The starting design was an antibody Fv modelled against glia maturation factor, with its heavy and light chains sharing a helix near the target's C-terminus. No binder here was made or assayed, so every structure and every effect on binding is a computed prediction.

Target sequence: MGFHHNISPEELKMELPERQPRFVVYSYKYVHDDGRVSYPLCFIFSSPVGCKPEQQMMYAGSKNRLVQTAELTKVFEIRTTDDLTEAWLQEKLSFFR

Starting design: VH: EVQLQQSGAELVKAGASVKLSCPASGLSSSKAFSHWVKQRPEQGLEWIGRIFPKDGDTKFDPKFQGKATITADTSSNTAYLQLSSLTSEDTAVYYCARLANNGQIYWGQGTTLTVSS VL: DIQMTQSSSSFSVSLGDRVTITCKATEDINGYLAWYQQKPGSAPRLLISGADRLRTGVPSRFSGSGSGKDYTLSITSLQTEDVATYYCQQFEDTPYTFGGGTKLEIK

Predicted complex (target, then binder):
Amino acid sequence: MGFHHNISPEELKMELPERQPRFVVYSYKYVHDDGRVSYPLCFIFSSPVGCKPEQQMMYAGSKNRLVQTAELTKVFEIRTTDDLTEAWLQEKLSFFR
Amino acid sequence: EVQLQQSGAELVKAGASVKLSCPASGLSSSKAFSHWVKQRPEQGLEWIGRIFPKDGDTKFDPKFQGKATITADTSSNTAYLQLSSLTSEDTAVYYCARLANNGQIYWGQGTTLTVSS
Amino acid sequence: DIQMTQSSSSFSVSLGDRVTITCKATEDINGYLAWYQQKPGSAPRLLISGADRLRTGVPSRFSGSGSGKDYTLSITSLQTEDVATYYCQQFEDTPYTFGGGTKLEIK
Repeated sequence: MGFHHNISPEELKMELPERQPRFVVYSYKYVHDDGRVSYPLCFIFSSPVGCKPEQQMMYAGSKNRLVQTAELTKVFEIRTTDDLTEAWLQEKLSFFR
Repeated sequence: EVQLQQSGAELVKAGASVKLSCPASGLSSSKAFSHWVKQRPEQGLEWIGRIFPKDGDTKFDPKFQGKATITADTSSNTAYLQLSSLTSEDTAVYYCARLANNGQIYWGQGTTLTVSS
Repeated sequence: DIQMTQSSSSFSVSLGDRVTITCKATEDINGYLAWYQQKPGSAPRLLISGADRLRTGVPSRFSGSGSGKDYTLSITSLQTEDVATYYCQQFEDTPYTFGGGTKLEIK
């Protein structure tokens, strides 16, 4: 798992393996309509469809434990790294408003 | 006040194309997602796809790839749905829906498309 | 793709009833679910977002709950204006599929 700061969602996508599961901690710069800036902390579970089944099971169990233990509120899942875009992240974040 | 005023009803021949529009006001022109939804007579709702106007990123239900094109014009705060190679299966009401950054979803009144042979 | 199933296509209900409409996903959708009301000739109206967040202007007799794959919309003390078709839609992953709808009818 890695912490990512000061990069775009598209840059983050380029750092993710296409065939291995990853937990990502990402500080996303969110610019509100009134010009305010906030940095929501996003936990991204990437489990691409090409991953080995045993890795997927191990990561699914680890995800559930981590979410519970750390009381995470902004947990997002993707099944292909191509889906990790600013559009996707903006869409997901809107549901916490 | 948010308003979506979809373009008027269309009667179009099979084999042709049509472009439906959804001008909006009271919403961010770049950050409010535009979704399109199909509803055949007396049937349920089908999600077609959506666009993020800021960068033009689109997603579609695979059933509509090759059939539907979604575009947006941020200067006029308008989203478009183009349908090609029309058949009787495309006869439906088409709704636009805008997802705002506050989690609200605003719906247009729908555009009735009738495809004639 | 994630499929959404509403187990009942219709209910016959009486005024004042408590009504529960269910929606089941084929995959965990992590609360990314919306509920809509649609009356004949009208666009859908968003009632609930994020599985349990009642939208402004929606009567407090509506509520949503659920997690994982299983979600419910509840209406307490049913009113005549609640006669409509109700849809769920998931927003976890594209395509953002709808349930098949549940129509409420007064007996």

Numbering runs sequentially along each chain rather than by an antibody scheme, and antibody residues are always marked heavy or light. Heavy F33 and heavy F52 lay against the target helix around A87 and Q90, while heavy H35, heavy R50 and light Y96 converged on the target's E91. Further along, heavy L99, light Y32 and light F91 surrounded the target's F95. Each new design was made from the best one so far, the template, and compared with it.

The first design carried light R53F, in CDR-L2, and predicted affinity decreased. The arginine had rested against the target's F96 and hydrogen bonded to its backbone. Phenylalanine lay against the target's R97 instead, and across the interface heavy H35 lost its bond to E91. The end of the target helix probably suited a side chain that could donate a hydrogen bond, which phenylalanine cannot do.

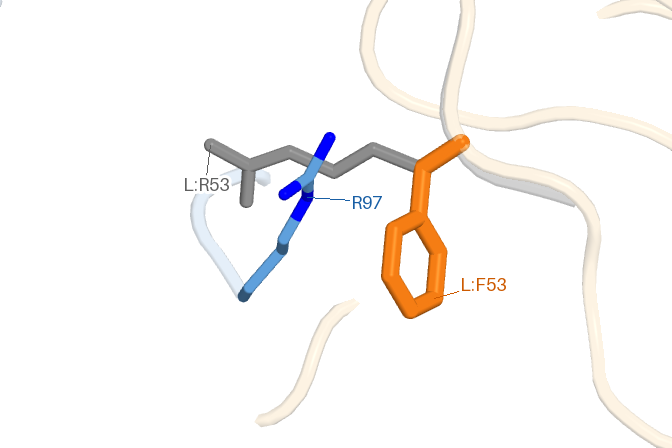
Light R53F beside target R97, with the old binder overlaid on the new pose, the old side chain in gray, the new one in orange and the target in blue. In every panel, a dashed line is a polar contact in that particular model; the discussion ignores those that don't recur across predictions.

Heavy F33N, heavy A100S, heavy N102R and light R53I together lowered predicted affinity. In CDR-H1, heavy N33 bonded to the backbone of the target's A87 but gave up the ring's contact with Q90. In CDR-H3, heavy S100 only grazed the target, and heavy R102 brought a positive charge near the target's R36. Light I53 lost the backbone bond to F96. Several of these changes could have contributed to the decline.

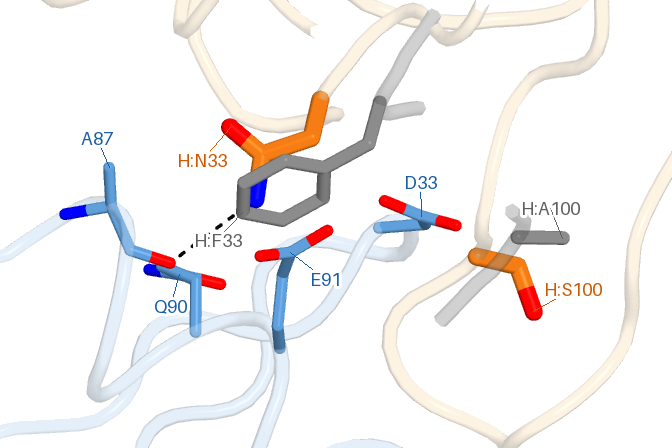
Heavy F33N and heavy A100S with target D33, A87, Q90 and E91.

With light Y32W, in CDR-L1, predicted affinity increased. The tyrosine had nestled among the target's F76, K92, F95 and F96. Tryptophan stayed against K92, F95 and F96 and added a hydrogen bond to the backbone of the target's V75, while light D28 and light N30 picked up polar contacts with K63. The larger ring plausibly covered this aromatic patch more fully. This design became the template.

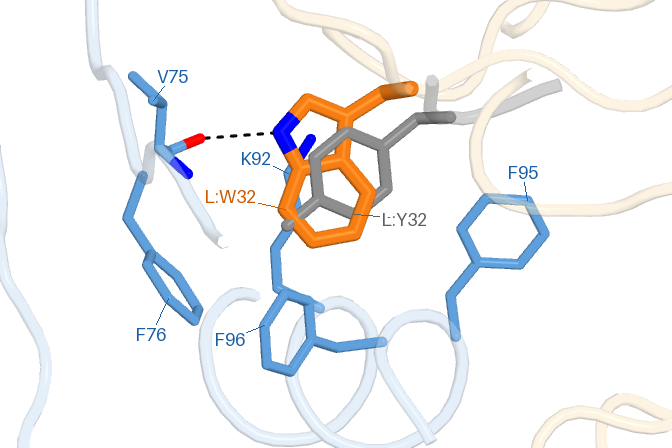
Light Y32W among target V75, F76, K92, F95 and F96.

Heavy F52L, in CDR-H2, brought a large decrease in predicted affinity. Phenylalanine had covered the target's A87 and Q90, whereas leucine merely brushed A87. Its neighbours suffered too, as heavy F33 lost Q90 and heavy K54 lost its salt bridge to E86. Being hydrophobic was apparently not enough here, and a broad, flat ring may have been needed to span the helix surface.

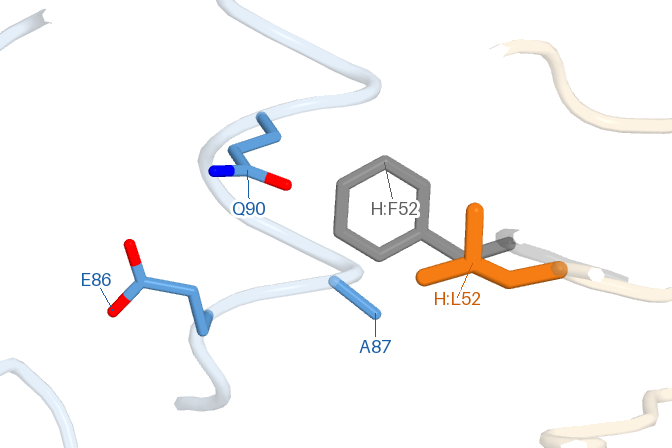
Heavy F52L with target E86, A87 and Q90.

The next design combined heavy F33Y, heavy R50F, heavy N102P and heavy G103D, and predicted affinity fell sharply. The complex could not be modelled reliably, so the new contacts were unknown. In the template, heavy F33 had lain on the helix, heavy R50 had paired with the target's E91, and heavy G103 had made a backbone bond with S94. Removing the positive partner of E91 or reshaping CDR-H3 could each have been costly.

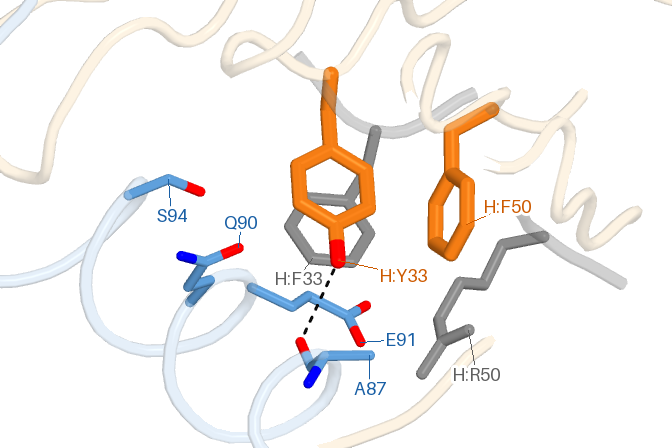
Heavy F33Y and heavy R50F with target A87, Q90, E91 and S94.

For heavy R50K, heavy F52D, heavy N101E and light F91L, predicted affinity also dropped steeply, and no trustworthy placement emerged. The old residues had held the target at E91, at A87 and Q90, at R97, and at K92 and F95, respectively. Trading the heavy F52 ring for an acid near the target's E86 was one plausible problem, though the mutations could not be judged separately.

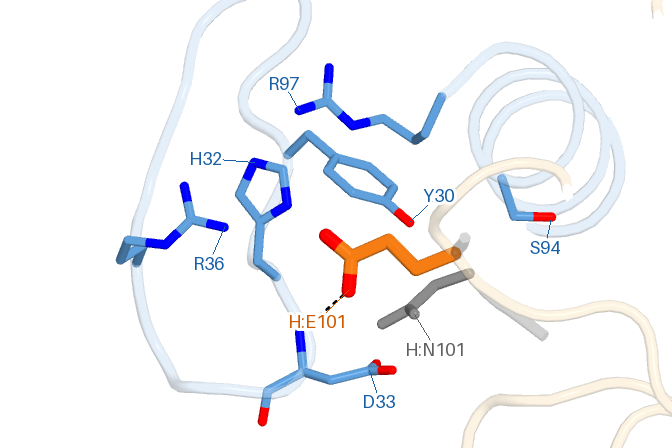
Heavy N101E with target Y30, H32, D33, R36, S94 and R97.

Heavy K31F, heavy K59R, heavy N101R and light F91V together raised predicted affinity. In CDR-H3, heavy N101 had made a backbone bond to the target's R97. The arginine reached the target's strand and adjoining loop instead, lying against Y30, hydrogen bonding to Y30 and the V31 backbone, and forming a salt bridge with D33. Heavy F31 exchanged the lysine's bond to V31 for contact with Q90. Heavy R59 kept the salt bridge to D83, and light V91 kept the contacts with K92 and F95.

The bond from heavy G103 to S94 and the light chain's contacts with K63 disappeared. Heavy R101 showed the most striking new chemistry, but the gain belonged to the set as a whole, and all four mutations passed into the new template.

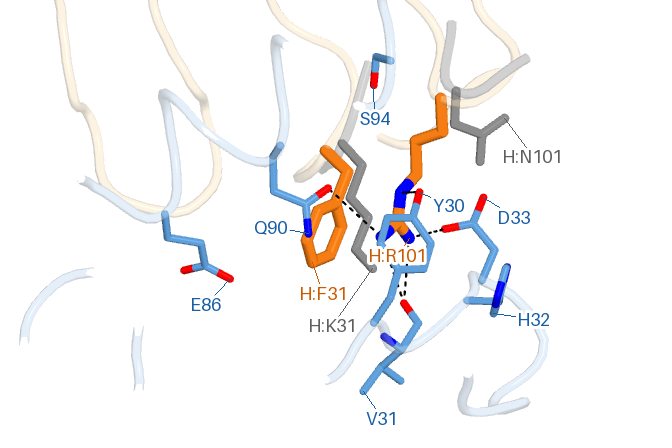
Heavy N101R and heavy K31F with target Y30, V31, H32, D33, E86, Q90 and S94.

Predicted affinity decreased with heavy S30T, heavy F33L, heavy R101T and light V91F. Heavy T101 made hydrogen bonds around the target's Y30 and D33 but could not supply the salt bridge, and heavy L33 no longer reached A87. Heavy position 30 stayed clear of the target, while light F91 made the same contacts as the valine. Nearby, light E92 lost its salt bridge to K92. The new hydrogen bonds apparently did not make up for the losses.

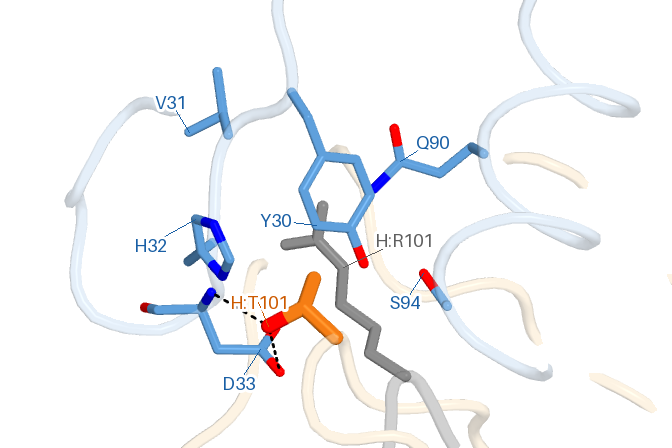
Heavy R101T with target Y30, V31, H32, D33, Q90 and S94.

A design with heavy D55E, light E27D, light R55V and light V91Y came out lower in predicted affinity. Heavy E55 pressed against the target's E86, like charge against like, and light V55 dropped the arginine's bond to the R97 backbone. Light position 27 remained at the fringe, near R79. Light Y91 still met K92 and F95, but light W32 lost F95, which may indicate crowding around that target ring.

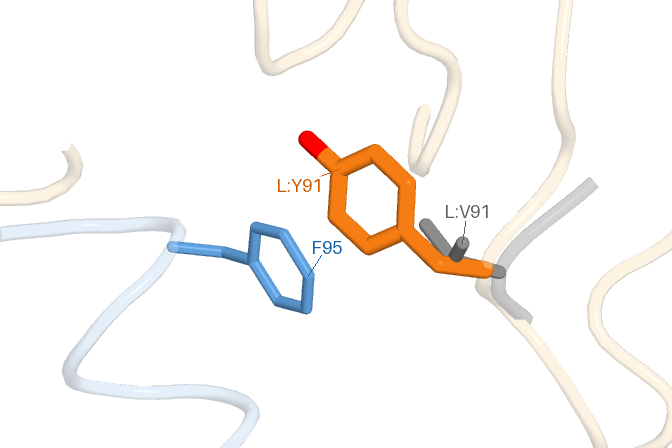
Light V91Y beside target F95.

Heavy L99F, in CDR-H3, caused a large fall in predicted affinity. Leucine had fitted against the target's S94 and F95, and phenylalanine kept only F95. Heavy H35 lost its bond to E91, and both light R53 and light Y96 lost contacts with F95. The bigger ring seemed to disturb a close fit that involved both chains.

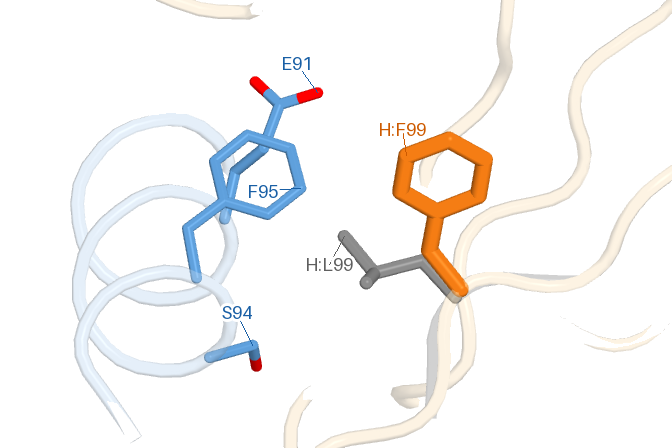
Heavy L99F with target E91, S94 and F95.

When heavy F31D, heavy F52I, light D28T and light Y96F were combined, predicted affinity decreased greatly. Heavy D31 gave up Q90 and put an acid near the target's D33. Heavy I52 held only A87, and the salt bridge from heavy K54 to E86 vanished, as it had with leucine at heavy position 52. In CDR-L3, light F96 still lay against E91 and F95 but lacked the hydroxyl that had bonded to E91. Light position 28 made no lasting contact before or after.

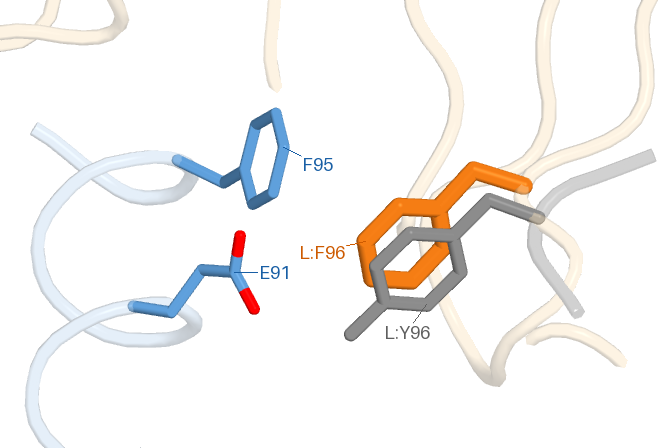
Light Y96F with target E91 and F95.

Heavy F33G, heavy R50L, light R53Q and light Y96R gave a much lower predicted affinity. Glycine stripped away the ring that had covered the target's A87, Q90 and E91, and heavy L50 no longer engaged E91. Light R96 formed its own salt bridge to E91 but lost the tyrosine's contact with F95. Light Q53 touched F96 without the arginine's backbone bonds. Offering E91 a different positive partner did not offset the rest.

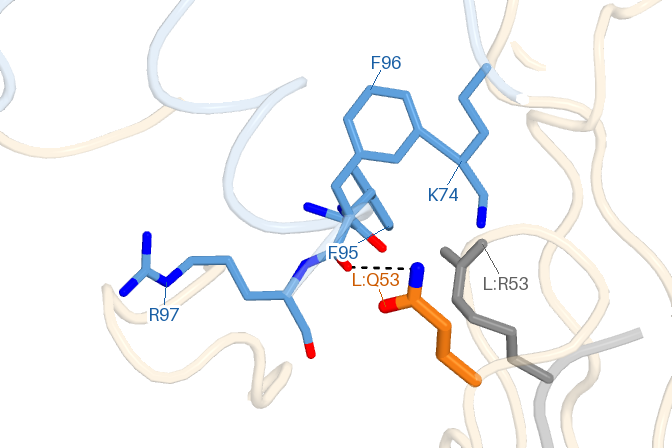
Light R53Q with target K74, F95, F96 and R97.

Heavy N102D left predicted affinity essentially unchanged, and the template was kept. The asparagine had only skimmed the target's R97, and the aspartate skimmed S94 and R97 without forming a salt bridge. This CDR-H3 position was probably too peripheral for the added charge to matter.

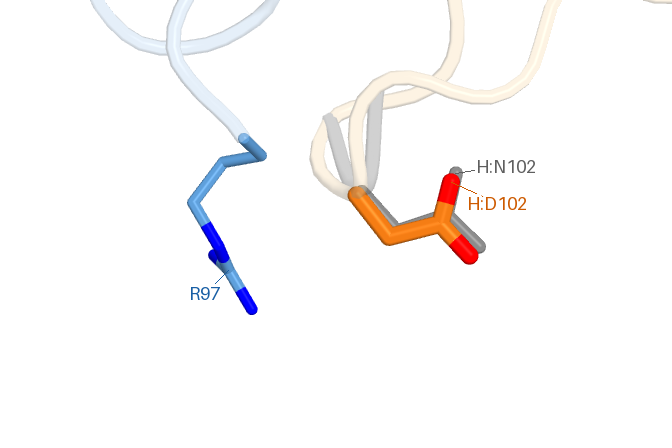
Heavy N102D near target R97.

With heavy L99S, predicted affinity dropped a long way. Serine hydrogen bonded to the target's S94 but abandoned the leucine's contact with F95, and heavy H35 again lost E91. Since a larger ring had also fared badly, the site appeared to call for a nonpolar side chain of about leucine's size.

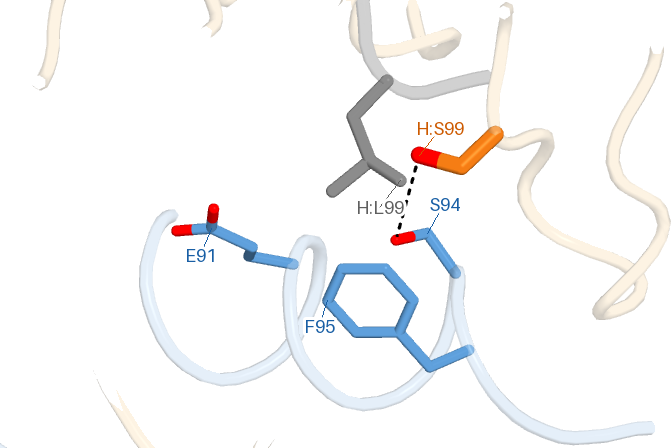
Heavy L99S with target E91, S94 and F95.

Heavy F52W made no appreciable difference to predicted affinity, so phenylalanine stayed. Tryptophan covered the same target residues, E86, A87 and Q90, while heavy K54 lay less closely against E86. Set beside the leucine result, this suggested that an aromatic face mattered here and that extra ring area added little.

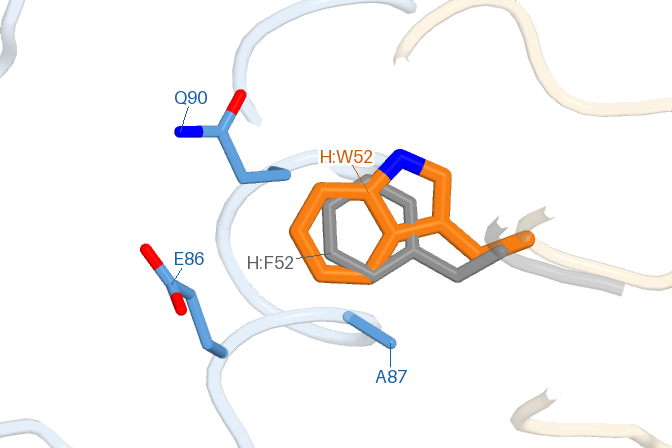
Heavy F52W against target E86, A87 and Q90.

Heavy R101F produced a steep decrease in predicted affinity. The ring lay against the target's Y30, H32 and L93, but the arginine's hydrogen bonds to Y30 and V31 and its salt bridge to D33 were gone. Nonpolar contact seemed a poor substitute for polar and charge pairing at this site.

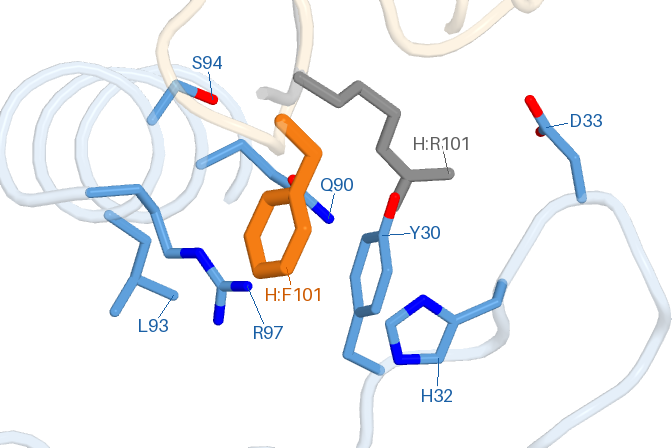
Heavy R101F with target Y30, H32, D33, Q90, L93, S94 and R97.

The best design overall carried light Y32W together with heavy K31F, heavy K59R, heavy N101R and light F91V. Its predicted affinity was far higher than that of the starting design, and its interface was modelled with moderate confidence.

Final design: VH: EVQLQQSGAELVKAGASVKLSCPASGLSSSFAFSHWVKQRPEQGLEWIGRIFPKDGDTRFDPKFQGKATITADTSSNTAYLQLSSLTSEDTAVYYCARLARNGQIYWGQGTTLTVSS VL: DIQMTQSSSSFSVSLGDRVTITCKATEDINGWLAWYQQKPGSAPRLLISGADRLRTGVPSRFSGSGSGKDYTLSITSLQTEDVATYYCQQVEDTPYTFGGGTKLEIK

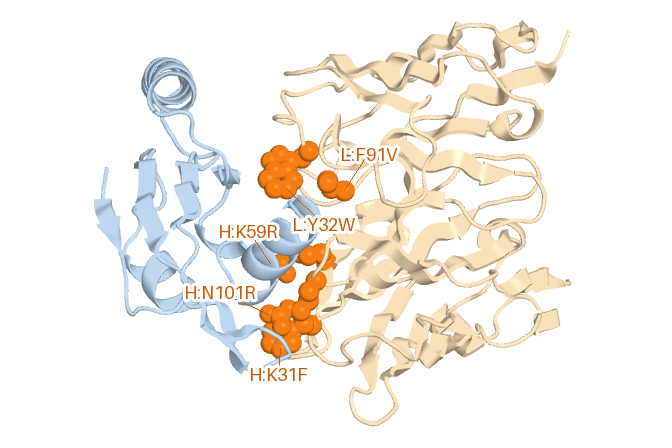
The final complex, with the target in pale blue, the binder in pale orange and the side chains that differ from the start as orange spheres.

For this target, the predictions favored aromatic cover along the helix, with polar partners for the acids and backbone around it. Single mutations gave the firmest guidance: phenylalanine or tryptophan at heavy 52 over the target's A87 and Q90, leucine at heavy 99 against S94 and F95, and tryptophan at light 32 beside F95 and F96. They also favored arginine at heavy 101, reaching Y30 and D33, and at light 53, bonding to the backbone where the helix ends.

Combined mutations suggested, less firmly, keeping heavy F33 on the helix and leaving heavy R50 and light Y96 paired with the target's E91. The predictions argued against losing the ring at heavy 52, enlarging or shrinking heavy 99, and replacing heavy R101 or light R53 with a nonpolar ring. More tentatively, they discouraged new acidic side chains near the target's D33 and E86.